A nanobody against a bacterial ParE-like toxin

The surface this nanobody covers lies near the N-terminus of its target, a ParE-like toxin domain from a type II toxin-antitoxin system. It comprises a stretch of β-strand, a short loop and the helical segments that follow. The structures and binding outcomes described here all come from prediction, and none has been measured.

Target sequence: MWEVRGTARVAKNLKKLQRNIREVVNKGFAVLGQSPFKGKTLKGYSGLRSLAITAPGGEYRIVYTLKPEDKVVLVILVGPREGFYEQLKLLLE

Starting nanobody: QVQLVESGGRLVQTGGSLRLSCAASGDTSSIFTMGWFRQAPGKEREFVAAIALYIDKSYYADSVAGRFTISRDNAKNTVALQMNSLKPEDTAIYYCAASNSLNVRSGYAYWGQGTQVTVSS

Here is the predicted structure of the unmutated complex.
Amino acid sequence: MWEVRGTARVAKNLKKLQRNIREVVNKGFAVLGQSPFKGKTLKGYSGLRSLAITAPGGEYRIVYTLKPEDKVVLVILVGPREGFYEQLKLLLE
Amino acid sequence: QVQLVESGGRLVQTGGSLRLSCAASGDTSSIFTMGWFRQAPGKEREFVAAIALYIDKSYYADSVAGRFTISRDNAKNTVALQMNSLKPEDTAIYYCAASNSLNVRSGYAYWGQGTQVTVSS
């Protein structure tokens, strides 16, 4: 099992979500701890992966990178599918 | 850069109750989990309880389940441990800990200095 680690941005992302959506996203973090490679690689963003989450009211994405030597999943962004690439560009710029 | 300060440890009788409190200060922006560990003389530090802050889900060691309750206090970045039905084997230094891990199993990077709980016969 891998450690799933967040960032200050992810804390802000989670605070904006309704509780029922946060609970579904939290199950996604558990999935990544068991299956760190399950997310698809993101074209144009070397080393990043995205896990799709179906939740009440829409689709969400968990964006993360891997640190295999430490068995760590580093989550960097959680957000709705709509506007996802705009948020990702702002984060990585 | 996170500082944790525990309070509330004292001497109590078997069967008694005690409430511990832990305040986090500093850069808490990426703290996702807070928990309690304890260490009795001559033993290794052991997990007691944790709370995943953004979903308010609590986790307990089997030895304390049903007797201890971890909760978030009204003040931000403060957690409490309500300890009921105390036994002599609960005697230990209790440490507050914090993690930037989203799963509650490990990754505790920040530790308080501890508060002594002594349960007498």
């Amino acid at each position: 099992m891998w450690e799933v680690r967040g960032t200050a941005r992810v804390a802000k992302n989670l605070k904006k979500l309704q509780r029922n959506i946060r609970e579904v996203v939290n199950k996604g973090f558990a999935v990544l701890g068991q299956s760190p490679f399950k997310g698809k690689t993101l074209k144009g963003y070397s080393g990043l992966r995205s896990l799709a989450i179906t939740a009440p009211g829409g689709e969400y994405r968990i964006v993360y990178t891997l640190k295999p030597e430490d068995k760590v999943v580093l989550v960097i962004l959680v957000g709705p599918r709509e506007g996802f690439y705009e948020q990702l560009k702002l984060l990585l710029e | 850069q996170v500082q944790l300060v525990e309070s509330g440890g004292r001497l109590v009788q078997t069967g008694g109750s005690l409430r511990l409190s832990c305040a986090a200060s500093g850069d808490t922006s990426s703290i996702f989990t807070m928990g309690w560990f304890r260490q009795a003389p001559g033993k290794e530090r052991e997990f007691v309880a944790a709370i995943a802050l953004y979903i308010d889900k609590s986790y307990y060691a089997d030895s304390v389940a049903g007797r201890f309750t971890i909760s978030r206090d009204n003040a931000k970045n403060t957690v409490a441990l309500q300890m009921n039905s105390l036994k002599p084997e609960d005697t230990a230094i209790y440490y507050c800990a914090a993690s930037n891990s989203l799963n509650v199993r490990s990754g505790y990077a920040y530790w308080g200095q501890g508060t002594q709980v002594t349960v007498s016969s």

Numbering is sequential along each chain, without antibody conventions. At the outset, the binder's CDR3 runs alongside the target's strand and loop, from Trp2 to Gly6. CDR1 covers the target from Gly6 to Leu14, and CDR2 lies along the helical surface as far as Asn26.

In the first round the binder takes threonine in place of Asn100, in CDR3, and the complex is predicted to form less readily. Asn100 makes a main-chain hydrogen bond with the target's Gly6, whereas the variant finds no convincing position. Threonine could offer the same bond, so its branching close to the backbone may be the difficulty. The starting design remains the running best.

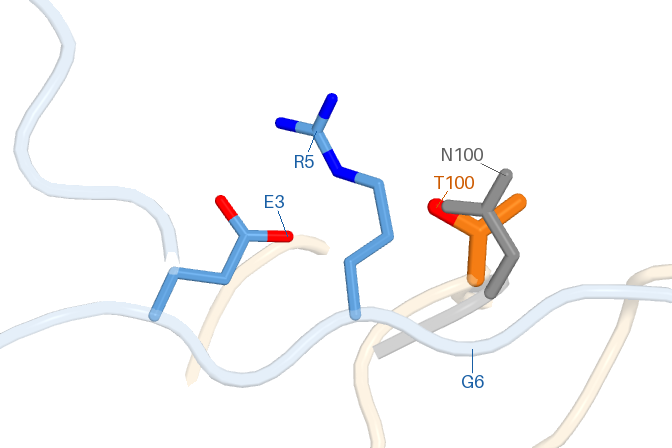
Threonine in place of Asn100 near the target's Glu3, Arg5 and Gly6, with the old side chain gray, the new one orange and target residues blue. Throughout, dashed lines are the polar contacts of just the one model drawn; the text counts only contacts that most of the models share.

Next come aspartate in place of Ser30 (CDR1), threonine in place of Tyr54 (CDR2) and leucine in place of Gly107 (CDR3), and predicted affinity is compromised. Ser30 normally touches the target's Thr7, Tyr54 lies against Ala11, Leu14 and Lys15, and Gly107 only grazes Glu3. The variant cannot be placed reliably. Losing the tyrosine ring is a plausible cause, but the replacements cannot be judged separately, and none is kept.

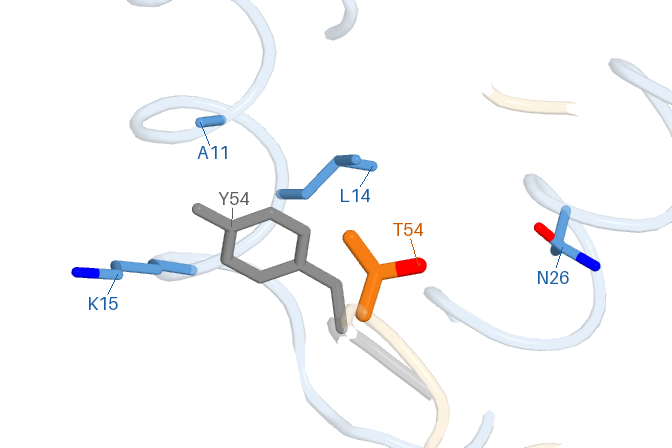
Threonine in place of Tyr54, with the target's Ala11, Leu14, Lys15 and Asn26.

With histidine in place of Asn100, the target is expected to find the binder a tighter partner. The main-chain bond to the target's Gly6 survives, and the histidine also rests against Arg5. Like asparagine, it is unbranched at the β-carbon, and its flat ring probably adds useful surface against the long arginine side chain. This becomes the running best.

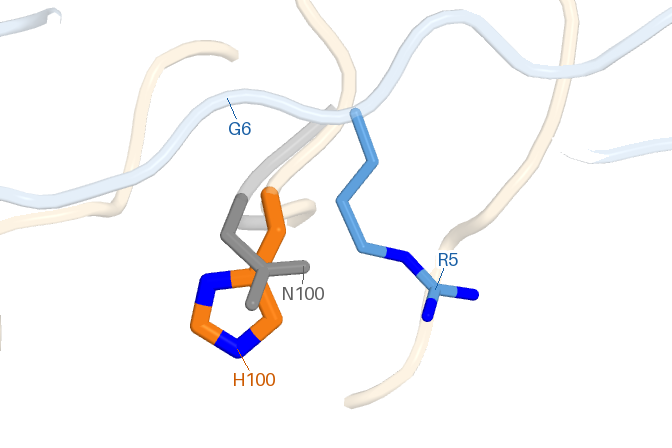
Histidine in place of Asn100, beside the target's Arg5 and Gly6.

The variant with isoleucine in place of Ser101, in CDR3, is one to drop, with far worse predicted binding. Serine hydrogen-bonds to the target's Glu3, while isoleucine can only lean on Glu3 and Arg5. The binder's His100 also loses Arg5, and its Asn103 loses hydrogen bonds to the backbone of Trp2 and Val4. A bulky hydrophobic group seems to unsettle the loop along this polar stretch.

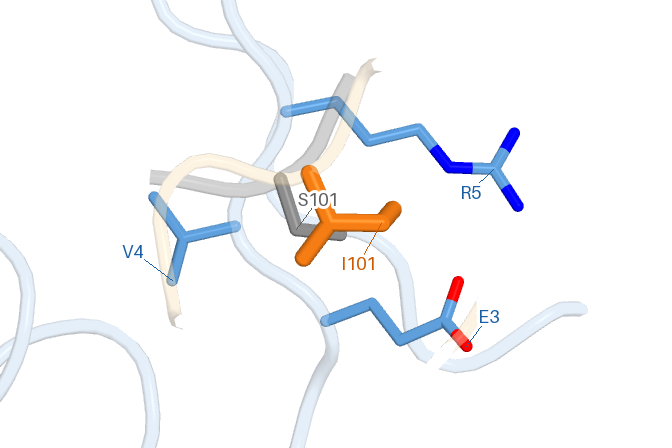
Isoleucine in place of Ser101, with the target's Glu3, Val4 and Arg5.

Once proline is introduced in place of Leu102, also in CDR3, the nanobody is predicted to be a far weaker binder. Leucine pairs its backbone with the target's Val4 and sets its side chain among Val4, Gly6, Phe29 and Val75. Proline has no amide hydrogen and constrains the chain, which probably spoils the pairing. No dependable complex emerges, and leucine stays.

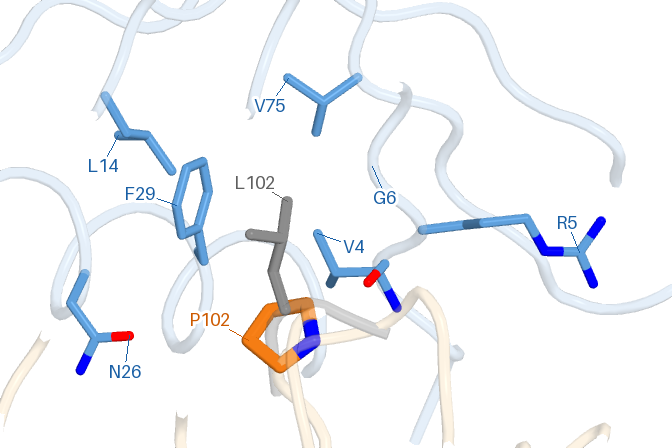
Proline in place of Leu102, laid onto the earlier design's pose near the target's Val4, Gly6, Phe29 and Val75.

If the binder instead takes phenylalanine in place of Leu102, the complex is predicted to form more readily. The ring keeps the leucine's contacts and adds the target's Arg5, presumably filling this largely hydrophobic patch better. Elsewhere on the binder, Ser30 reaches the target's Ala8, and Ser101 gains a hydrogen bond to the Val4 backbone as Asn103 lets go of the strand. This is the new running best.

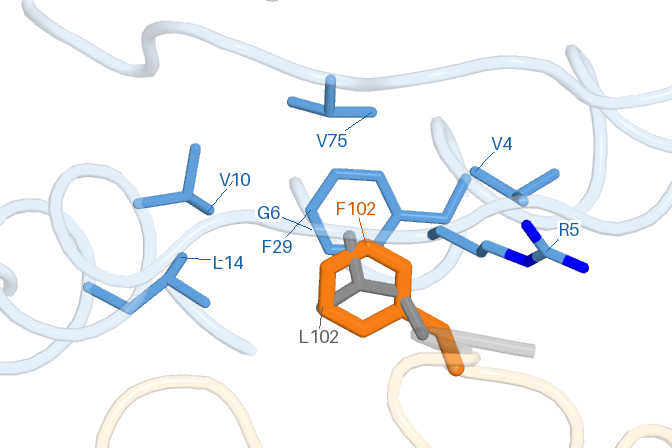
Phenylalanine in place of Leu102, among the target's Val4, Arg5, Gly6, Phe29 and Val75.

The next round combines isoleucine in place of Phe32 (CDR1), arginine in place of Ser101 and isoleucine in place of Phe102, and predicted affinity is severely compromised. Phe32 ordinarily covers the target's Gly6, Thr7, Val10, Ala11 and Leu14. Here both rings go, the small serine beside the strand becomes long and charged, and no trustworthy binding mode remains. Any of these could be responsible, and all are discarded.

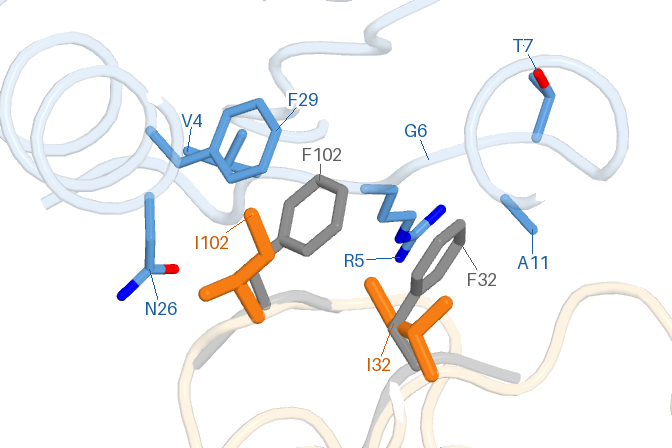
Isoleucine in place of both Phe102 and Phe32, laid onto the earlier design's pose near the target's Val4, Gly6, Thr7, Ala11 and Phe29.

With tryptophan in place of Phe32, the target is expected to find a much looser partner. The phenyl ring sits where the target's loop turns into helix, and the larger indole yields no settled arrangement at all. I suspect there is too little room for it. Phe32 is retained.

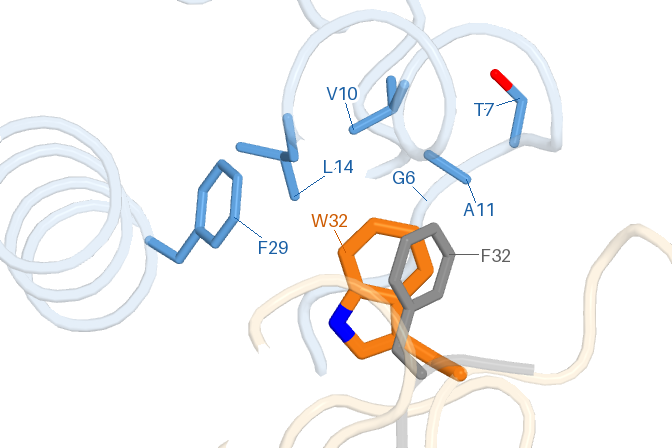
Tryptophan in place of Phe32, with the target's Gly6, Thr7, Val10, Ala11 and Leu14.

The variant with lysine in place of Ala52, in CDR2, brings no real gain or loss in predicted binding. Alanine has no lasting contact, while lysine is long enough to hydrogen-bond to the target's Asn26, and the binder's Asn103 regains its bond to the Val4 backbone. Such bonds may barely repay the cost of displacing water and ordering a flexible side chain. The running best keeps its alanine.

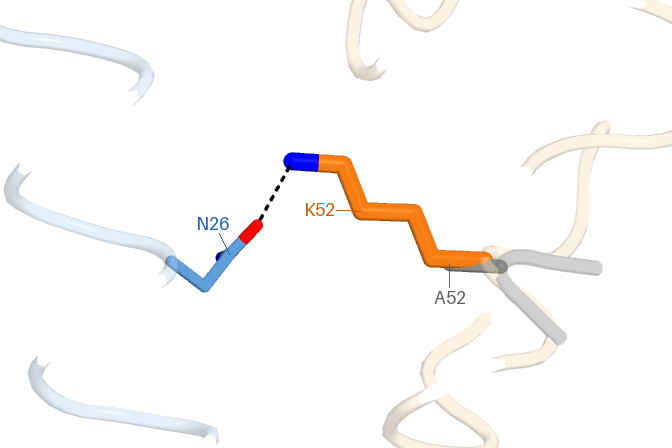
Lysine in place of Ala52, beside the target's Asn26.

Once leucine is put in place of Phe32, the model makes the nanobody a far weaker binder. Leucine still touches the target's Gly6 and Ala11 but gives up Thr7, Val10 and Leu14. The binder's Phe102 now reaches Leu14, while Ser30 loses Thr7 and Ile55 loses Glu23. Hydrophobicity alone is evidently insufficient, and the site seems to need the phenyl ring's shape. The replacement is set aside.

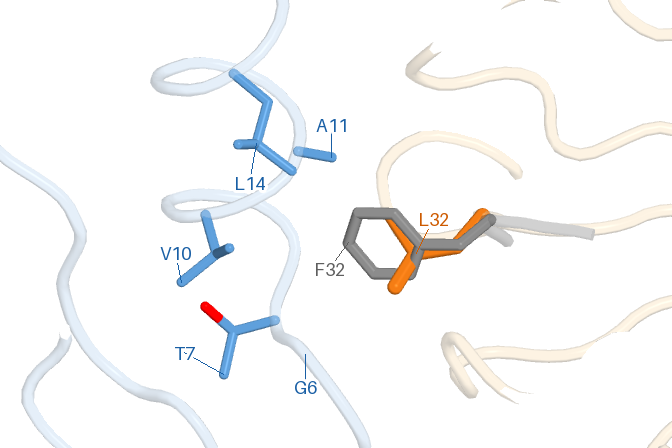
Leucine in place of Phe32, with the target's Gly6, Thr7, Val10, Ala11 and Leu14.

If the binder takes lysine in place of Ala52, leucine in place of Ile55 (CDR2) and glycine in place of Asn103 (CDR3), the complex is predicted to form more readily. Lys52 again bonds to the target's Asn26. Leu55 keeps the isoleucine's backbone bond to Arg19 and its contacts with Arg22 and Glu23, and extends to Asn26. Neither asparagine nor glycine at 103 holds the target steadily. The binder's Tyr54 loses Phe29, and Ser101 its bond to Val4. Lysine alone made little difference, so the gain presumably involves the other replacements or the combination. All three enter the running best.

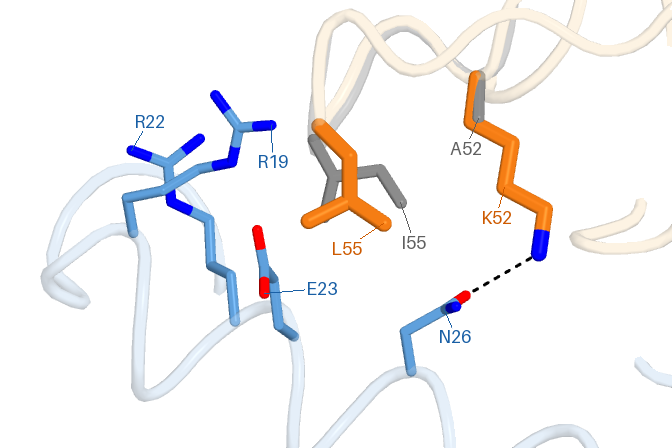
Leucine in place of Ile55 and lysine in place of Ala52, with the target's Arg19, Arg22, Glu23 and Asn26.

For glutamate in place of Ser29 (CDR1), histidine in place of Tyr54 and asparagine in place of Leu55, predicted affinity falls steeply. Ser29 only brushes the target's Ala8 and Ala11, but Tyr54 by now touches Leu14 and hydrogen-bonds to Asn26 and, through the backbone, Arg22. The variant has no credible docked position. Reduced nonpolar cover of the helical face may explain this, though the glutamate cannot be excluded. Nothing is carried forward.

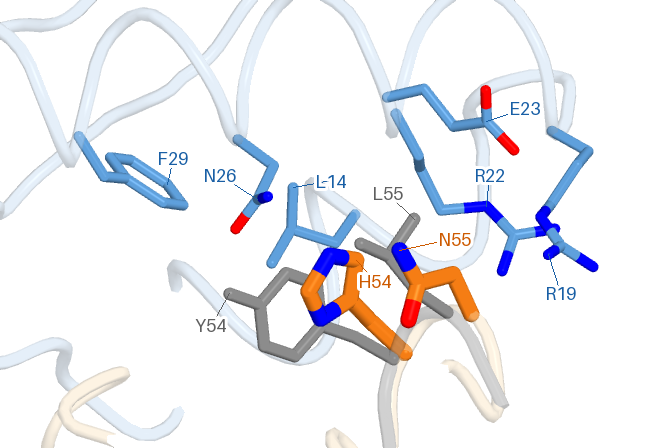
Histidine in place of Tyr54 and asparagine in place of Leu55, laid onto the earlier design's pose near the target's Leu14, Arg22, Glu23 and Asn26.

With glutamine in place of Ser29, tyrosine in place of Phe32 and arginine in place of Gly107, the target is expected to find a far looser partner. The binder's positions 29 and 107 stay at the fringe. Tyr32 hydrogen-bonds to the backbone of the target's Thr7 and Ala11 but loses the ring's packing against Thr7, Val10 and Leu14, and Ser30 slips off Ala8. That trade is the likeliest culprit, although tyrosine is not tested alone. The running best stands.

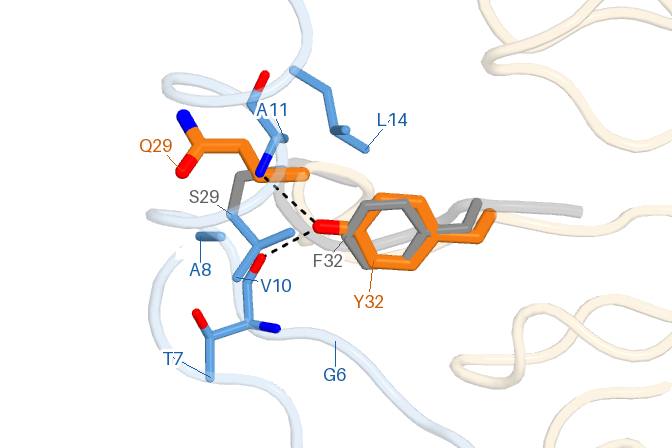
Tyrosine in place of Phe32 and glutamine in place of Ser29, with the target's Thr7, Ala8, Val10, Ala11 and Leu14.

The variant with leucine back in place of Phe102 is not a keeper, being predicted to bind far worse. It still pairs with the target's Val4 and touches Phe29, but loses Arg5, Gly6 and Val75. The binder's Ser101 exchanges its hydrogen bond to Glu3 for one to the Val4 backbone, and Tyr54 regains Phe29. Again, the aromatic ring appears to fill the site better.

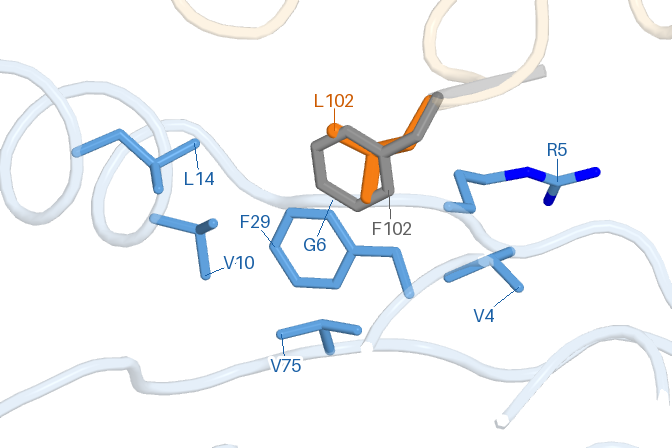
Leucine in place of Phe102, among the target's Val4, Arg5, Gly6, Phe29 and Val75.

Once asparagine is introduced in place of Phe102, the nanobody is predicted to become a much weaker binder. Where the ring nestles among the target's Val4, Phe29 and Val75, a small polar amide is probably a poor match, and the variant cannot be positioned with any assurance. Phe102 stays.

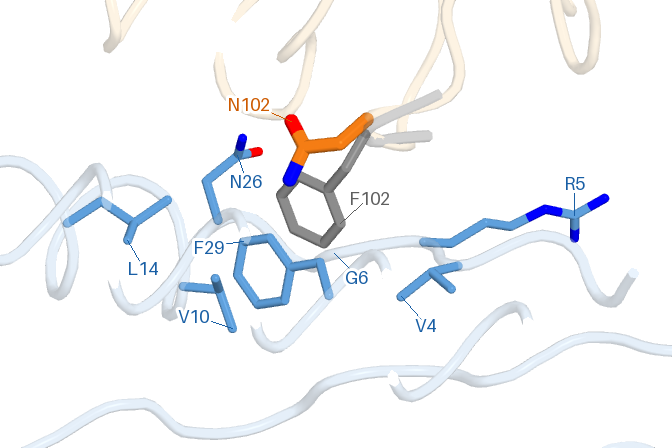
Asparagine in place of Phe102, laid onto the earlier design's pose near the target's Val4, Gly6 and Phe29.

If the binder takes arginine in place of Ser29, phenylalanine in place of Tyr54 and arginine in place of Ser101, the complex is predicted to form far less readily. No reliable structure results. Phenylalanine lacks the hydroxyl that presumably bonds to the target's Asn26, and Arg101, though complementary in charge to Glu3, may be too large or too near Arg5. The causes cannot be separated, and the set is dropped.

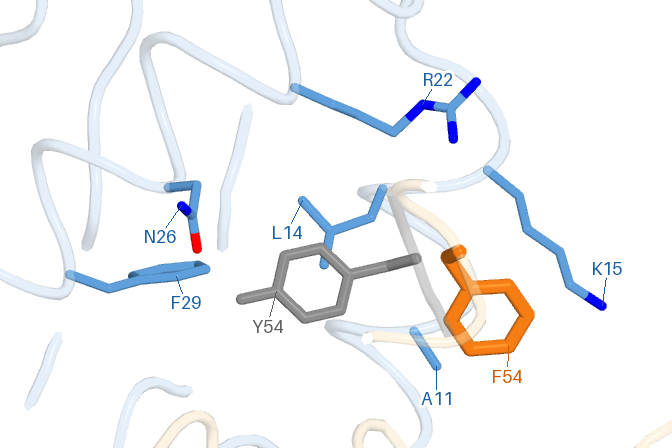
Phenylalanine in place of Tyr54, laid onto the earlier design's pose near the target's Leu14, Arg22 and Asn26.

For phenylalanine in place of Leu55, serine in place of Asp56 (CDR2) and tyrosine in place of Ser101, predicted affinity is badly compromised. Phe55 reaches the target's Leu14 and Phe29 but loses Glu23 and the backbone bond to Arg19, while the binder's Tyr54 shifts from Asn26 to Ala11 and Lys15. Either residue at 56 merely skims Arg19. Tyr101 spreads over Glu3, Val4, Arg5 and Val72 without serine's hydrogen bond. The added bulk may displace well-seated loops, but no single replacement can be blamed, and none is kept.

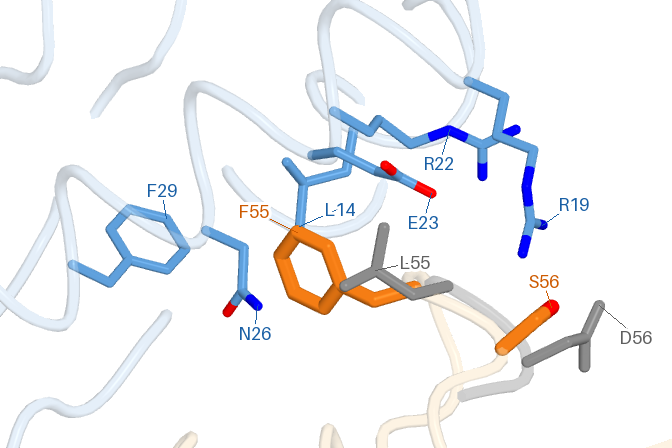
Phenylalanine in place of Leu55 and serine in place of Asp56, with the target's Leu14, Arg19, Arg22, Asn26 and Phe29.

The best design overall thus carries Lys52, Leu55, His100, Phe102 and Gly103. It is predicted to bind far better than the starting nanobody, with a confidently modelled interface.

Final nanobody: QVQLVESGGRLVQTGGSLRLSCAASGDTSSIFTMGWFRQAPGKEREFVAAIKLYLDKSYYADSVAGRFTISRDNAKNTVALQMNSLKPEDTAIYYCAASHSFGVRSGYAYWGQGTQVTVSS

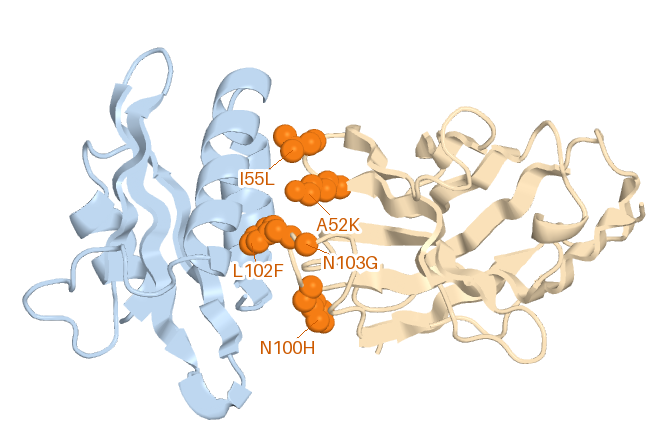
The whole final complex, with the target pale blue, the binder pale orange and side chains that differ from the start as orange spheres.

For this target, the predictions favor a binder anchored by two phenylalanines: Phe32 over the target's Gly6, Thr7, Val10, Ala11 and Leu14, and Phe102 among Val4, Phe29 and Val75. Leucine is inferior at both, and tryptophan at 32 and proline or asparagine at 102 are to be avoided. CDR3 should keep its main-chain pairing with the target's Val4 and Gly6, with histidine preferred to asparagine or threonine at 100, and a small polar serine rather than a bulky residue at 101.

On the helical face, the predictions favor Tyr54, Leu55 and Lys52 gathered around the target's Asn26, with backbone bonds to Arg19 and Arg22 intact, although that evidence comes mostly from combined replacements. Additional contacts or hydrogen bonds are not enough in themselves, and are best avoided when they come at the expense of the aromatic packing or the fit along the strand.